# Tuning a minibinder against a plasmid stabilization protein

The target is a plasmid stabilization protein from Pseudomonadota, or possibly one domain of it. The site spans two helical stretches and the neighbouring N-terminal strand, mixing charged and hydrophobic side chains.

Target sequence: MRVRLSRRAETDLIEITDFIALDNSERASEFEDGLLEHAHKIAQAPLGYVERPELKKGIRSCAHGAYVIFFTIDDQGVRIERILHGARDLGSSRDSVAPRTSDAELL

Starting binder, 73 residues: MKKKIIGKAKRLAKLYYVLVVDNGLSSEEEKEKKVKQKFKDVLSQILSADDPEEKYEEVREKLLDEAHKYIDN

The two are predicted to dock like this:
């Protein structure tokens, strides 16, 4: 399947790599390569990844280190929708036993 | 200061080529050559501007818009 990034996911990746580059430019480049390689791996068998319908209809997720890759599947392939940091961007799941509207809002 | 912008331009050029041309390239060697050329073009535009950080943001948005035209069309 083909891999595409949403415009928001492209911005997510740029912001992450710019942040890493403040400390280590080579690590930033390695993160970019690793993320894009992982996206191609997802596209090889995208139905094997966990669905998160409580966050958004059709959304699936895959962990990538401290980040989570959120994606959808359509007739053209896999679309990466967001790349979010688990601790920084996603809300506290234990305090949010009620609906996690803040997490869904990010999608 | 120049190293920060150079790094940003390099990563932007790589991202652009993965988005637009990665599926069409037959080898890592061809990908590297095209990424290097795109990096030089991007860097030239940024460093010739009065405000390189502002120009980087402008170039980034144009390249991402261009990439989406290719993918969506």
């Amino acid at each position: 399947m083909r891999v595409r990034l949403s415009r928001r996911a492209e911005t997510d990746l740029i912001e992450i790599t710019d942040f890493i580059a403040l400390d280590n430019s080579e690590r930033a480049s390695e993160f970019e390569d690793g993320l894009l390689e992982h996206a191609h791996k997802i596209a090889q068998a995208p139905l094997g990844y966990v669905e998160r319908p409580e966050l958004k209809k059709g959304i699936r997720s895959c962990a990538h280190g401290a980040y989570v890759i959120f994606f959808t599947i359509d007739d053209q392939g896999v679309r990466i929708e967001r790349i979010l940091h688990g601790a920084r961007d996603l809300g506290s799941s234990r305090d949010s036993v009620a609906p996690r509207t803040s997490d869904a809002e990010l999608l | 200061m120049k190293k920060k912008i150079i790094g940003k331009a390099k990563r932007l050029a790589k991202l652009y080529y993965v988005l637009v041309v990665d599926n069409g390239l037959s080898s890592e060697e061809e990908k590297e050559k095209k990424v290097k050329q795109k990096f030089k073009d991007v860097l030239s535009q940024i460093l010739s501007a009065d405000d390189p950080e502002e120009k980087y943001e402008e170039v980034r948005e144009k390249l991402l818009d261009e990439a989406h035209k290719y993918i969506d069309n």

At the outset, the binder's helix 1 sets R11 and K14 against target D18 and D33, with L15, V18 and L19 on nearby side chains. On helix 3, binder E61 and D65 pair with target R7. All structures and binding outcomes here are computed, not measured.

## 1. L19Y+D65Q

L19Y+D65Q is predicted to bind far worse than the starting design, and yields no reliable pose. Binder L19 lay against target L5 and E10, while D65 paired with target R7. Added bulk or lost charge could be responsible.

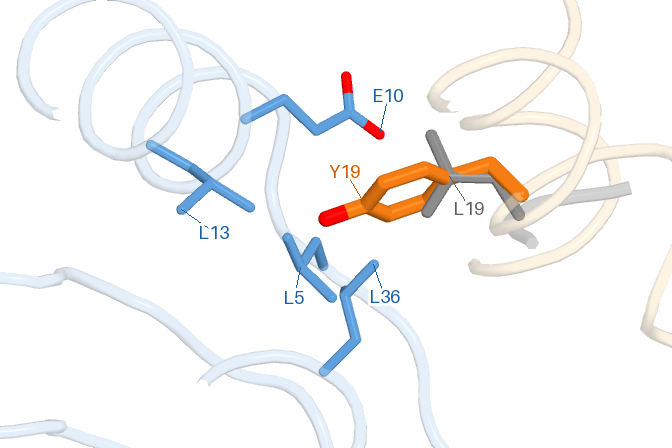
L19Y laid onto the earlier pose near target L5, E10, L13 and L36, with the old side chain gray, the new one orange and target residues blue. Only one of the repeated predictions is pictured each time, with dashes for its possible hydrogen bonds; some don't hold up in repeat predictions, and the text doesn't count them.

## 2. D65E

With D65E in place, the binder is expected to fall far short of the starting design. Again the model cannot place it with confidence. Glutamate keeps the charge but adds a methylene, so the salt bridge to target R7 may depend on aspartate's shorter reach.

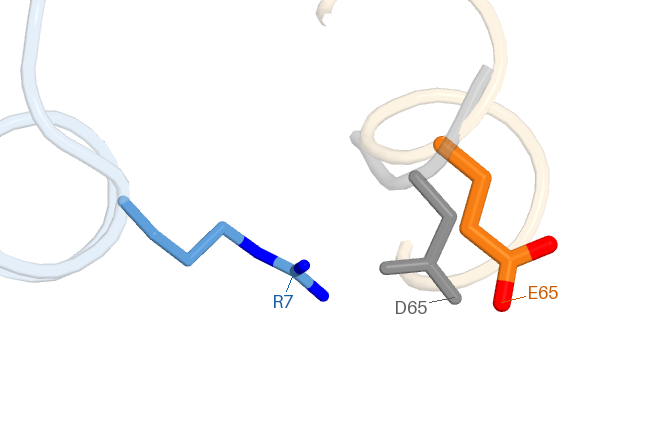
D65E laid onto the earlier pose beside target R7.

## 3. V18F

V18F has the predicted advantage over the starting design. On helix 1, valine reached only target L36, whereas phenylalanine also meets V3, L5 and H40. The ring probably fills a largely hydrophobic patch between the target's strand and helix. Binder K14 also gains a salt bridge to target E32. This becomes the best design so far.

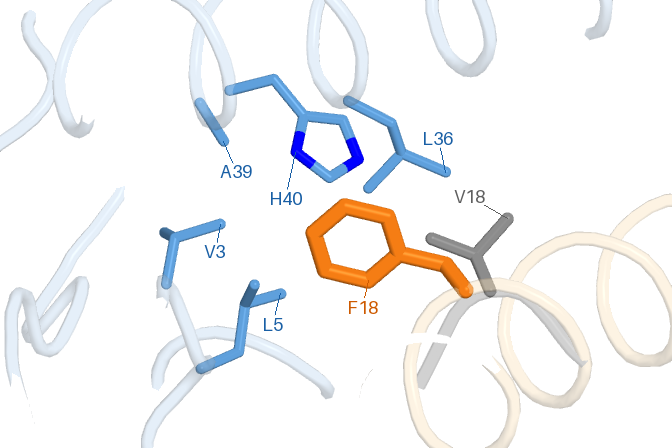
V18F among target V3, L5, L36, A39 and H40.

## 4. K14L+F18Y

K14L+F18Y is judged far worse in predicted binding than the best design so far, and no dependable pose emerges. Leucine cannot replace the lysine's bonds to target S29, E32 and D33, and tyrosine brings a hydroxyl to the hydrophobic patch. Either could be costly.

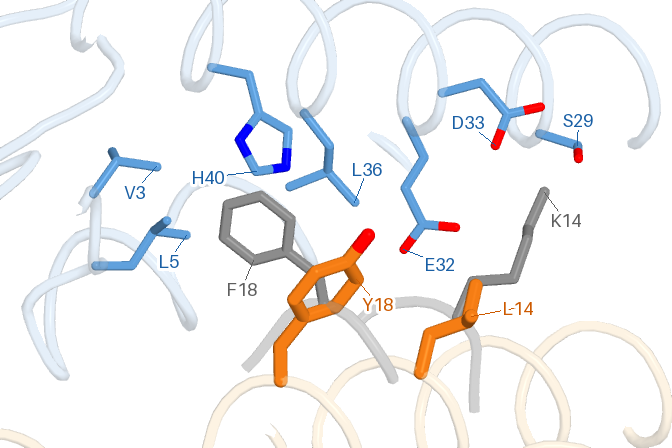
K14L+F18Y laid onto the earlier pose near target V3, L5, S29, E32, D33, L36 and H40.

## 5. M1N+I71L

With M1N+I71L, the modelled binder outbinds the best design so far. Binder position 1 makes no lasting contact either way, and L71 rests on target R4 as isoleucine did. Binder L64 even loosens its contact with target E10, so the contacts do not explain the gain. Both swaps are carried forward.

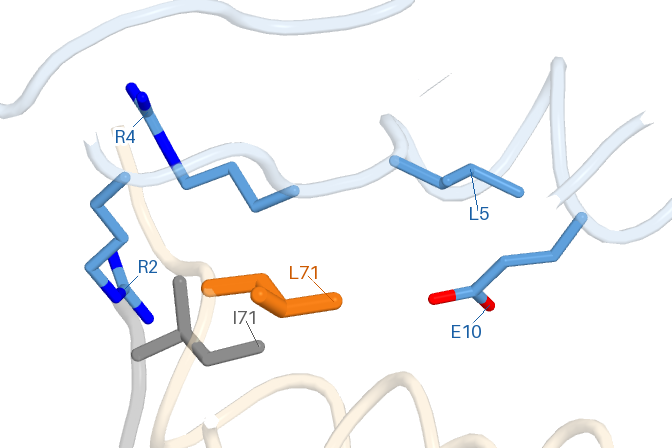
I71L near target R2, R4, L5 and E10.

## 6. Y56M+N73D

Against Y56M+N73D, the best design so far keeps the predicted advantage. Methionine gives up the tyrosine's light touch on target I14, and the binder's terminal D73 only grazes target Q76. Binder F18 gains target A39 and R60 pairs with target D18, so the contacts offer no clear cause.

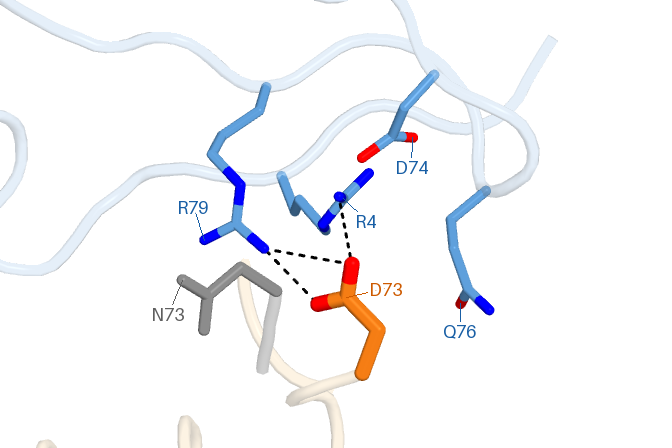
N73D near target R4, D74, Q76 and R79, with the old binder laid onto the new pose.

## 7. L19K+N23S

L19K+N23S is predicted to bind worse than the best design so far. Lysine keeps the leucine's contact with target E10 and adds a salt bridge, while binder loop residue 23 shifts from brushing target H40 to brushing R2. The new ion pair may not repay the cost of partly burying a charge, though N23S could also contribute.

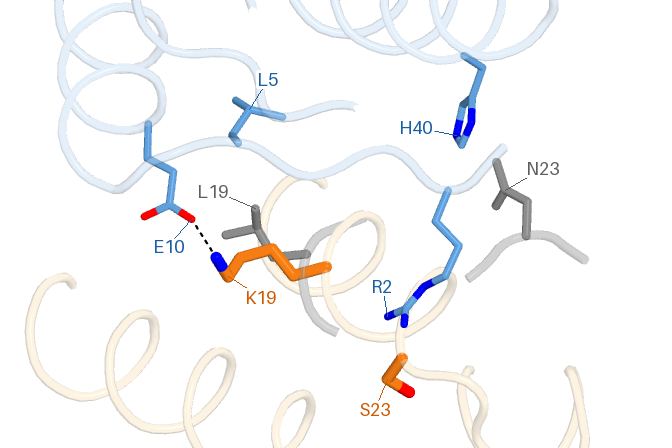
L19K+N23S near target R2, L5, E10 and H40.

## 8. L19K+L64D

With L19K+L64D, the binder is expected to do far worse than the best design so far. Binder K19 again pairs with target E10. On helix 3, L64 lightly touched target R7, E10 and I14; aspartate bridges to R7 but sits close to the like-charged E10, and binder E61 loses its own bridge to R7. That repulsion and competition may explain the steeper fall than in mutant 7.

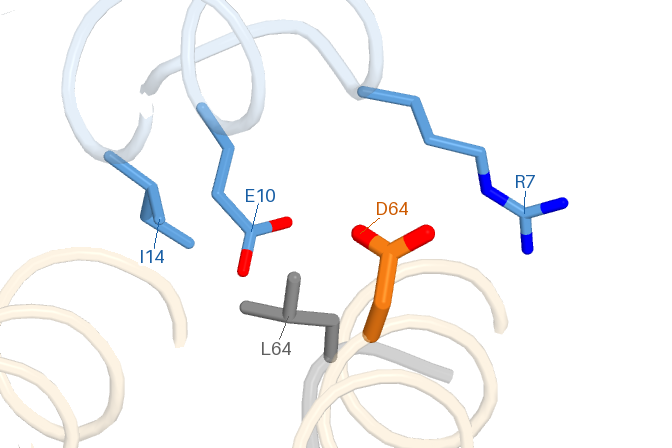
L64D beside target R7, E10 and I14.

## 9. K10L

K10L and the best design so far are about tied in predicted binding. Neither side chain at this helix 1 position engages the target, and binder K14 loses its hold on target E32 at no evident cost. The swap is not kept.

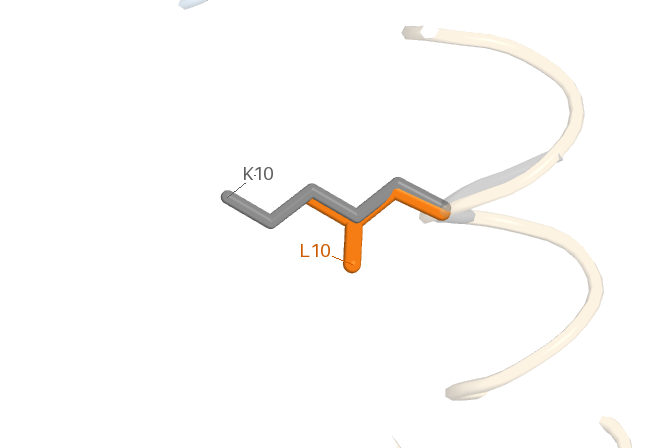
K10L, with no target residue close enough to draw.

## 10. A13I

A13I is judged roughly equivalent in modelled binding to the best design so far. This helix 1 position also stays clear of the target, so the larger side chain adds no interface of its own. Binder K8 picks up a contact with target D18, but the swap is not kept.

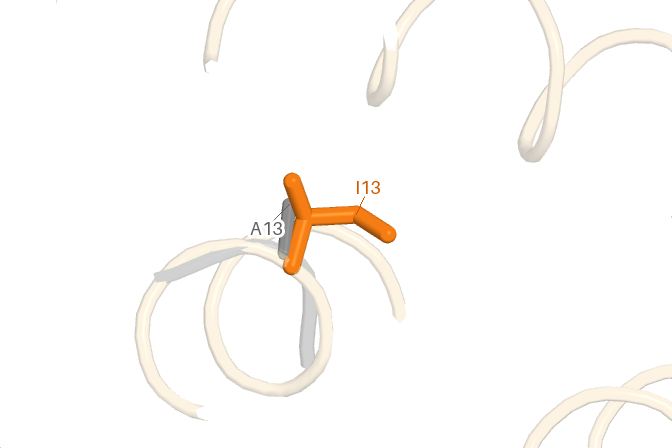
A13I, with no target residue close enough to draw.

## 11. A9V+V20I

With A9V+V20I, the binder is predicted to outbind the best design so far. Neither helix 1 position holds a target contact before or after. The larger side chains might improve the binder's internal packing, but the interface gives no explanation. Both swaps are carried forward.

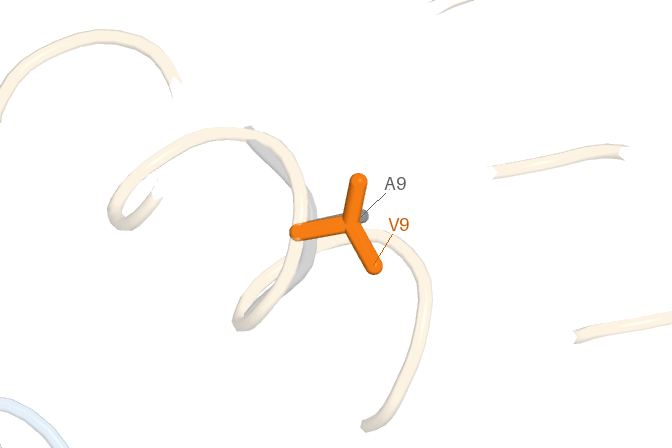
A9V, with no target residue close enough to draw.

## 12. D22E+L64I

Against D22E+L64I, the best design so far has a large predicted advantage. Binder loop residue 22, previously unengaged, now contacts target V3 and makes a backbone hydrogen bond with R2. Isoleucine at 64 no longer touches target R7, and binder E61 and H68 lose R7 and S6 respectively. Helix 3 may be less well seated, though neither swap can be singled out.

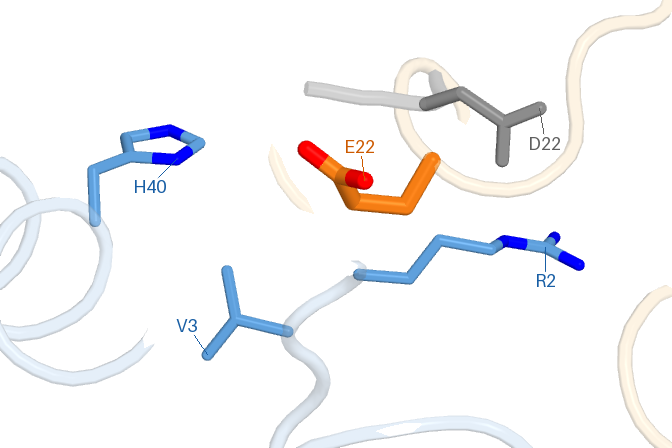
D22E near target R2, V3 and H40.

## 13. F18V

F18V is predicted to bind worse than the best design so far. The ring now spans target V3, L5, L36, A39 and H40, and valine keeps only L36. This mirrors mutant 3 and supports the idea that the patch needs filling.

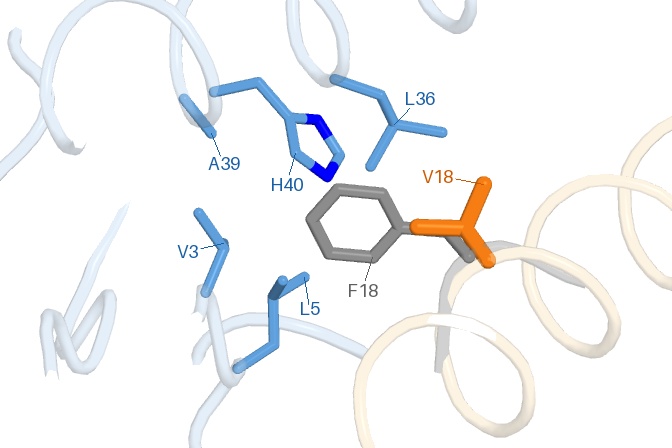
F18V among target V3, L5, L36, A39 and H40.

## 14. D22Y+D65Q

With D22Y+D65Q, the modelled binder underperforms the best design so far. Tyrosine lies against target R2 and R4 and hydrogen-bonds to the Q76 backbone. Neutral glutamine, however, reduces the salt bridge with target R7 to a glancing contact, and binder K14 loses its bridge to target E32. The lost ion pairs may outweigh the new contacts.

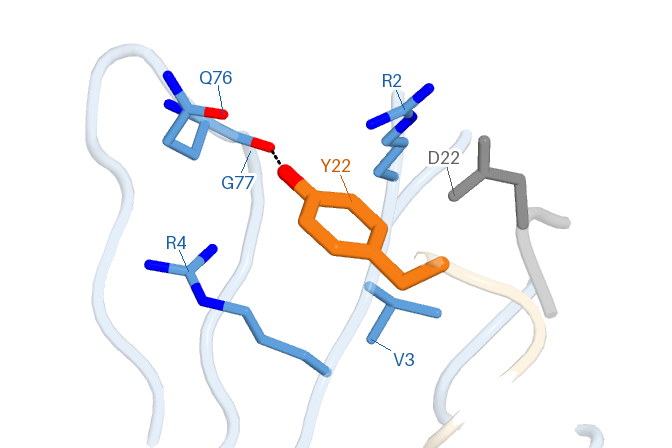
D22Y near target R2, V3, R4, Q76 and G77.

## 15. K14E+L19I

K14E+L19I trails the best design so far by a wide margin in predicted binding. Isoleucine keeps the leucine's contact with target E10. Glutamate forfeits the lysine's hydrogen bonds to target S29 and salt bridges to E32 and D33, and puts a negative charge beside D33. The reversal is the likelier cause, though it is not tested alone.

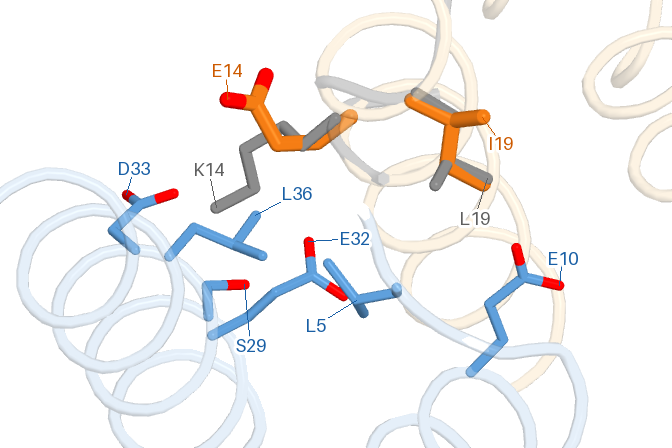
K14E+L19I near target L5, E10, S29, E32, D33 and L36.

## 16. R11E+E61D

R11E+E61D is predicted to bind far worse than the best design so far. Binder R11 lay along target T17, A28 and E32 and paired with D18; glutamate loses that pair and approaches the like-charged E32. The shorter D61 only skims target R7, and binder K14 loses its bridge to E32. Both helices give up ion pairs, so both swaps may contribute.

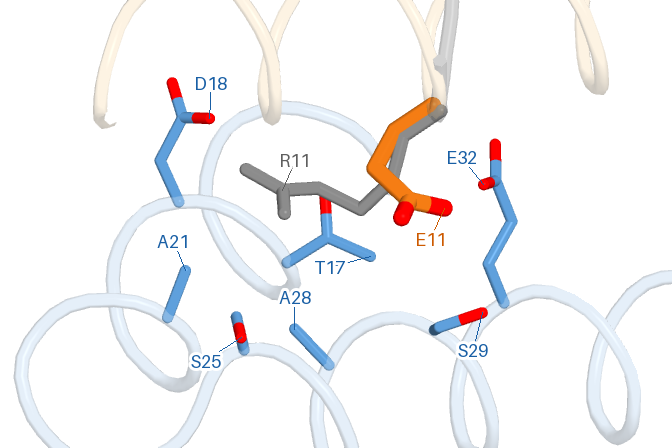
R11E near target T17, D18, A28, S29 and E32.

## 17. F18Q

With F18Q, the binder is expected to fall short of the best design so far. Glutamine retains only target L36 from the ring's contacts, and a polar amide is probably a poor substitute on this patch. Binder L19 picks up target L5, apparently without making up the loss.

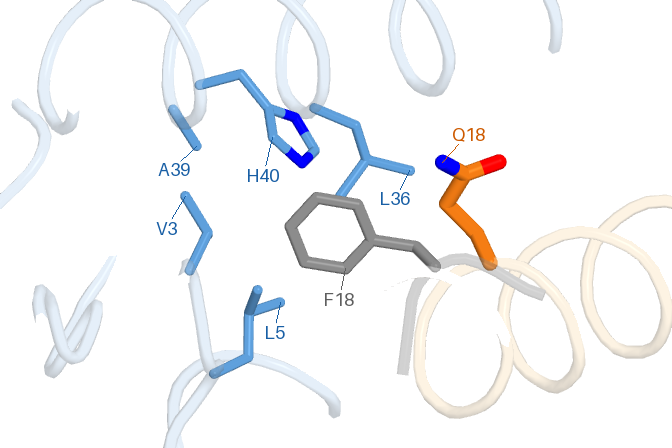
F18Q among target V3, L5, L36, A39 and H40.

## 18. R11S

Against R11S, the best design so far holds a large predicted advantage. Serine hydrogen-bonds to target E32 but loses the arginine's packing and its bridge to target D18, while binder K14 loses its bridge to E32. No repelling charge is introduced, which suggests that the arginine's reach and positive charge matter in themselves.

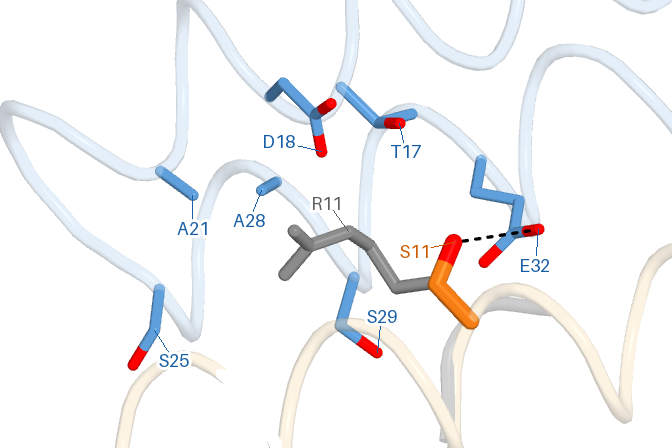
R11S near target T17, D18, A28, S29 and E32.

## 19. F18N

F18N is judged worse in predicted binding than the best design so far. Like valine and glutamine, asparagine holds only target L36. Small gains elsewhere, including a hydrogen bond from binder H68 to the target L5 backbone, do not seem to replace the ring.

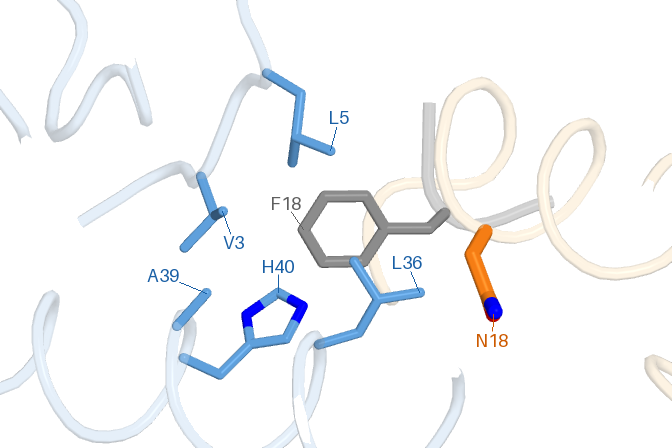
F18N among target V3, L5, L36, A39 and H40.

## What this target wants

The overall best is mutant 11, carrying M1N+A9V+V18F+V20I+I71L. It is predicted to bind far better than the start, with a confidently modelled interface.

Final sequence: NKKKIIGKVKRLAKLYYFLIVDNGLSSEEEKEKKVKQKFKDVLSQILSADDPEEKYEEVREKLLDEAHKYLDN

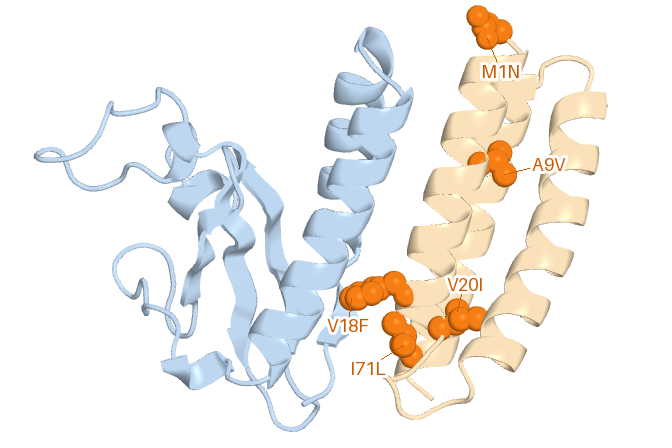
The final complex, with the target pale blue, the binder pale orange and side chains that differ from the start as orange spheres.

On the binder's helix 1, the predictions favor phenylalanine at 18, covering target V3, L5, L36, A39 and H40; smaller or polar side chains do worse. They favor long, positive side chains nearby: R11 for target D18, and K14 for target S29, E32 and D33, although K14 is only ever replaced alongside another swap. Binder L15 and L19 add packing against target I14 and E10.

On helix 3, the favored arrangement is binder E61 and D65 paired with target R7, flanked by R60 on target I14 and H68 on S6 and R7. Length seems to matter as well as charge, since D65E alone brings a large predicted loss. Leucine is retained at 64, though its replacements are also tested only in pairs.

The predictions argue against placing acids beside target E10, E32 or D33, and against trading established salt bridges for new peripheral contacts. They also favor M1N+I71L and A9V+V20I as pairs, for reasons the interface does not reveal.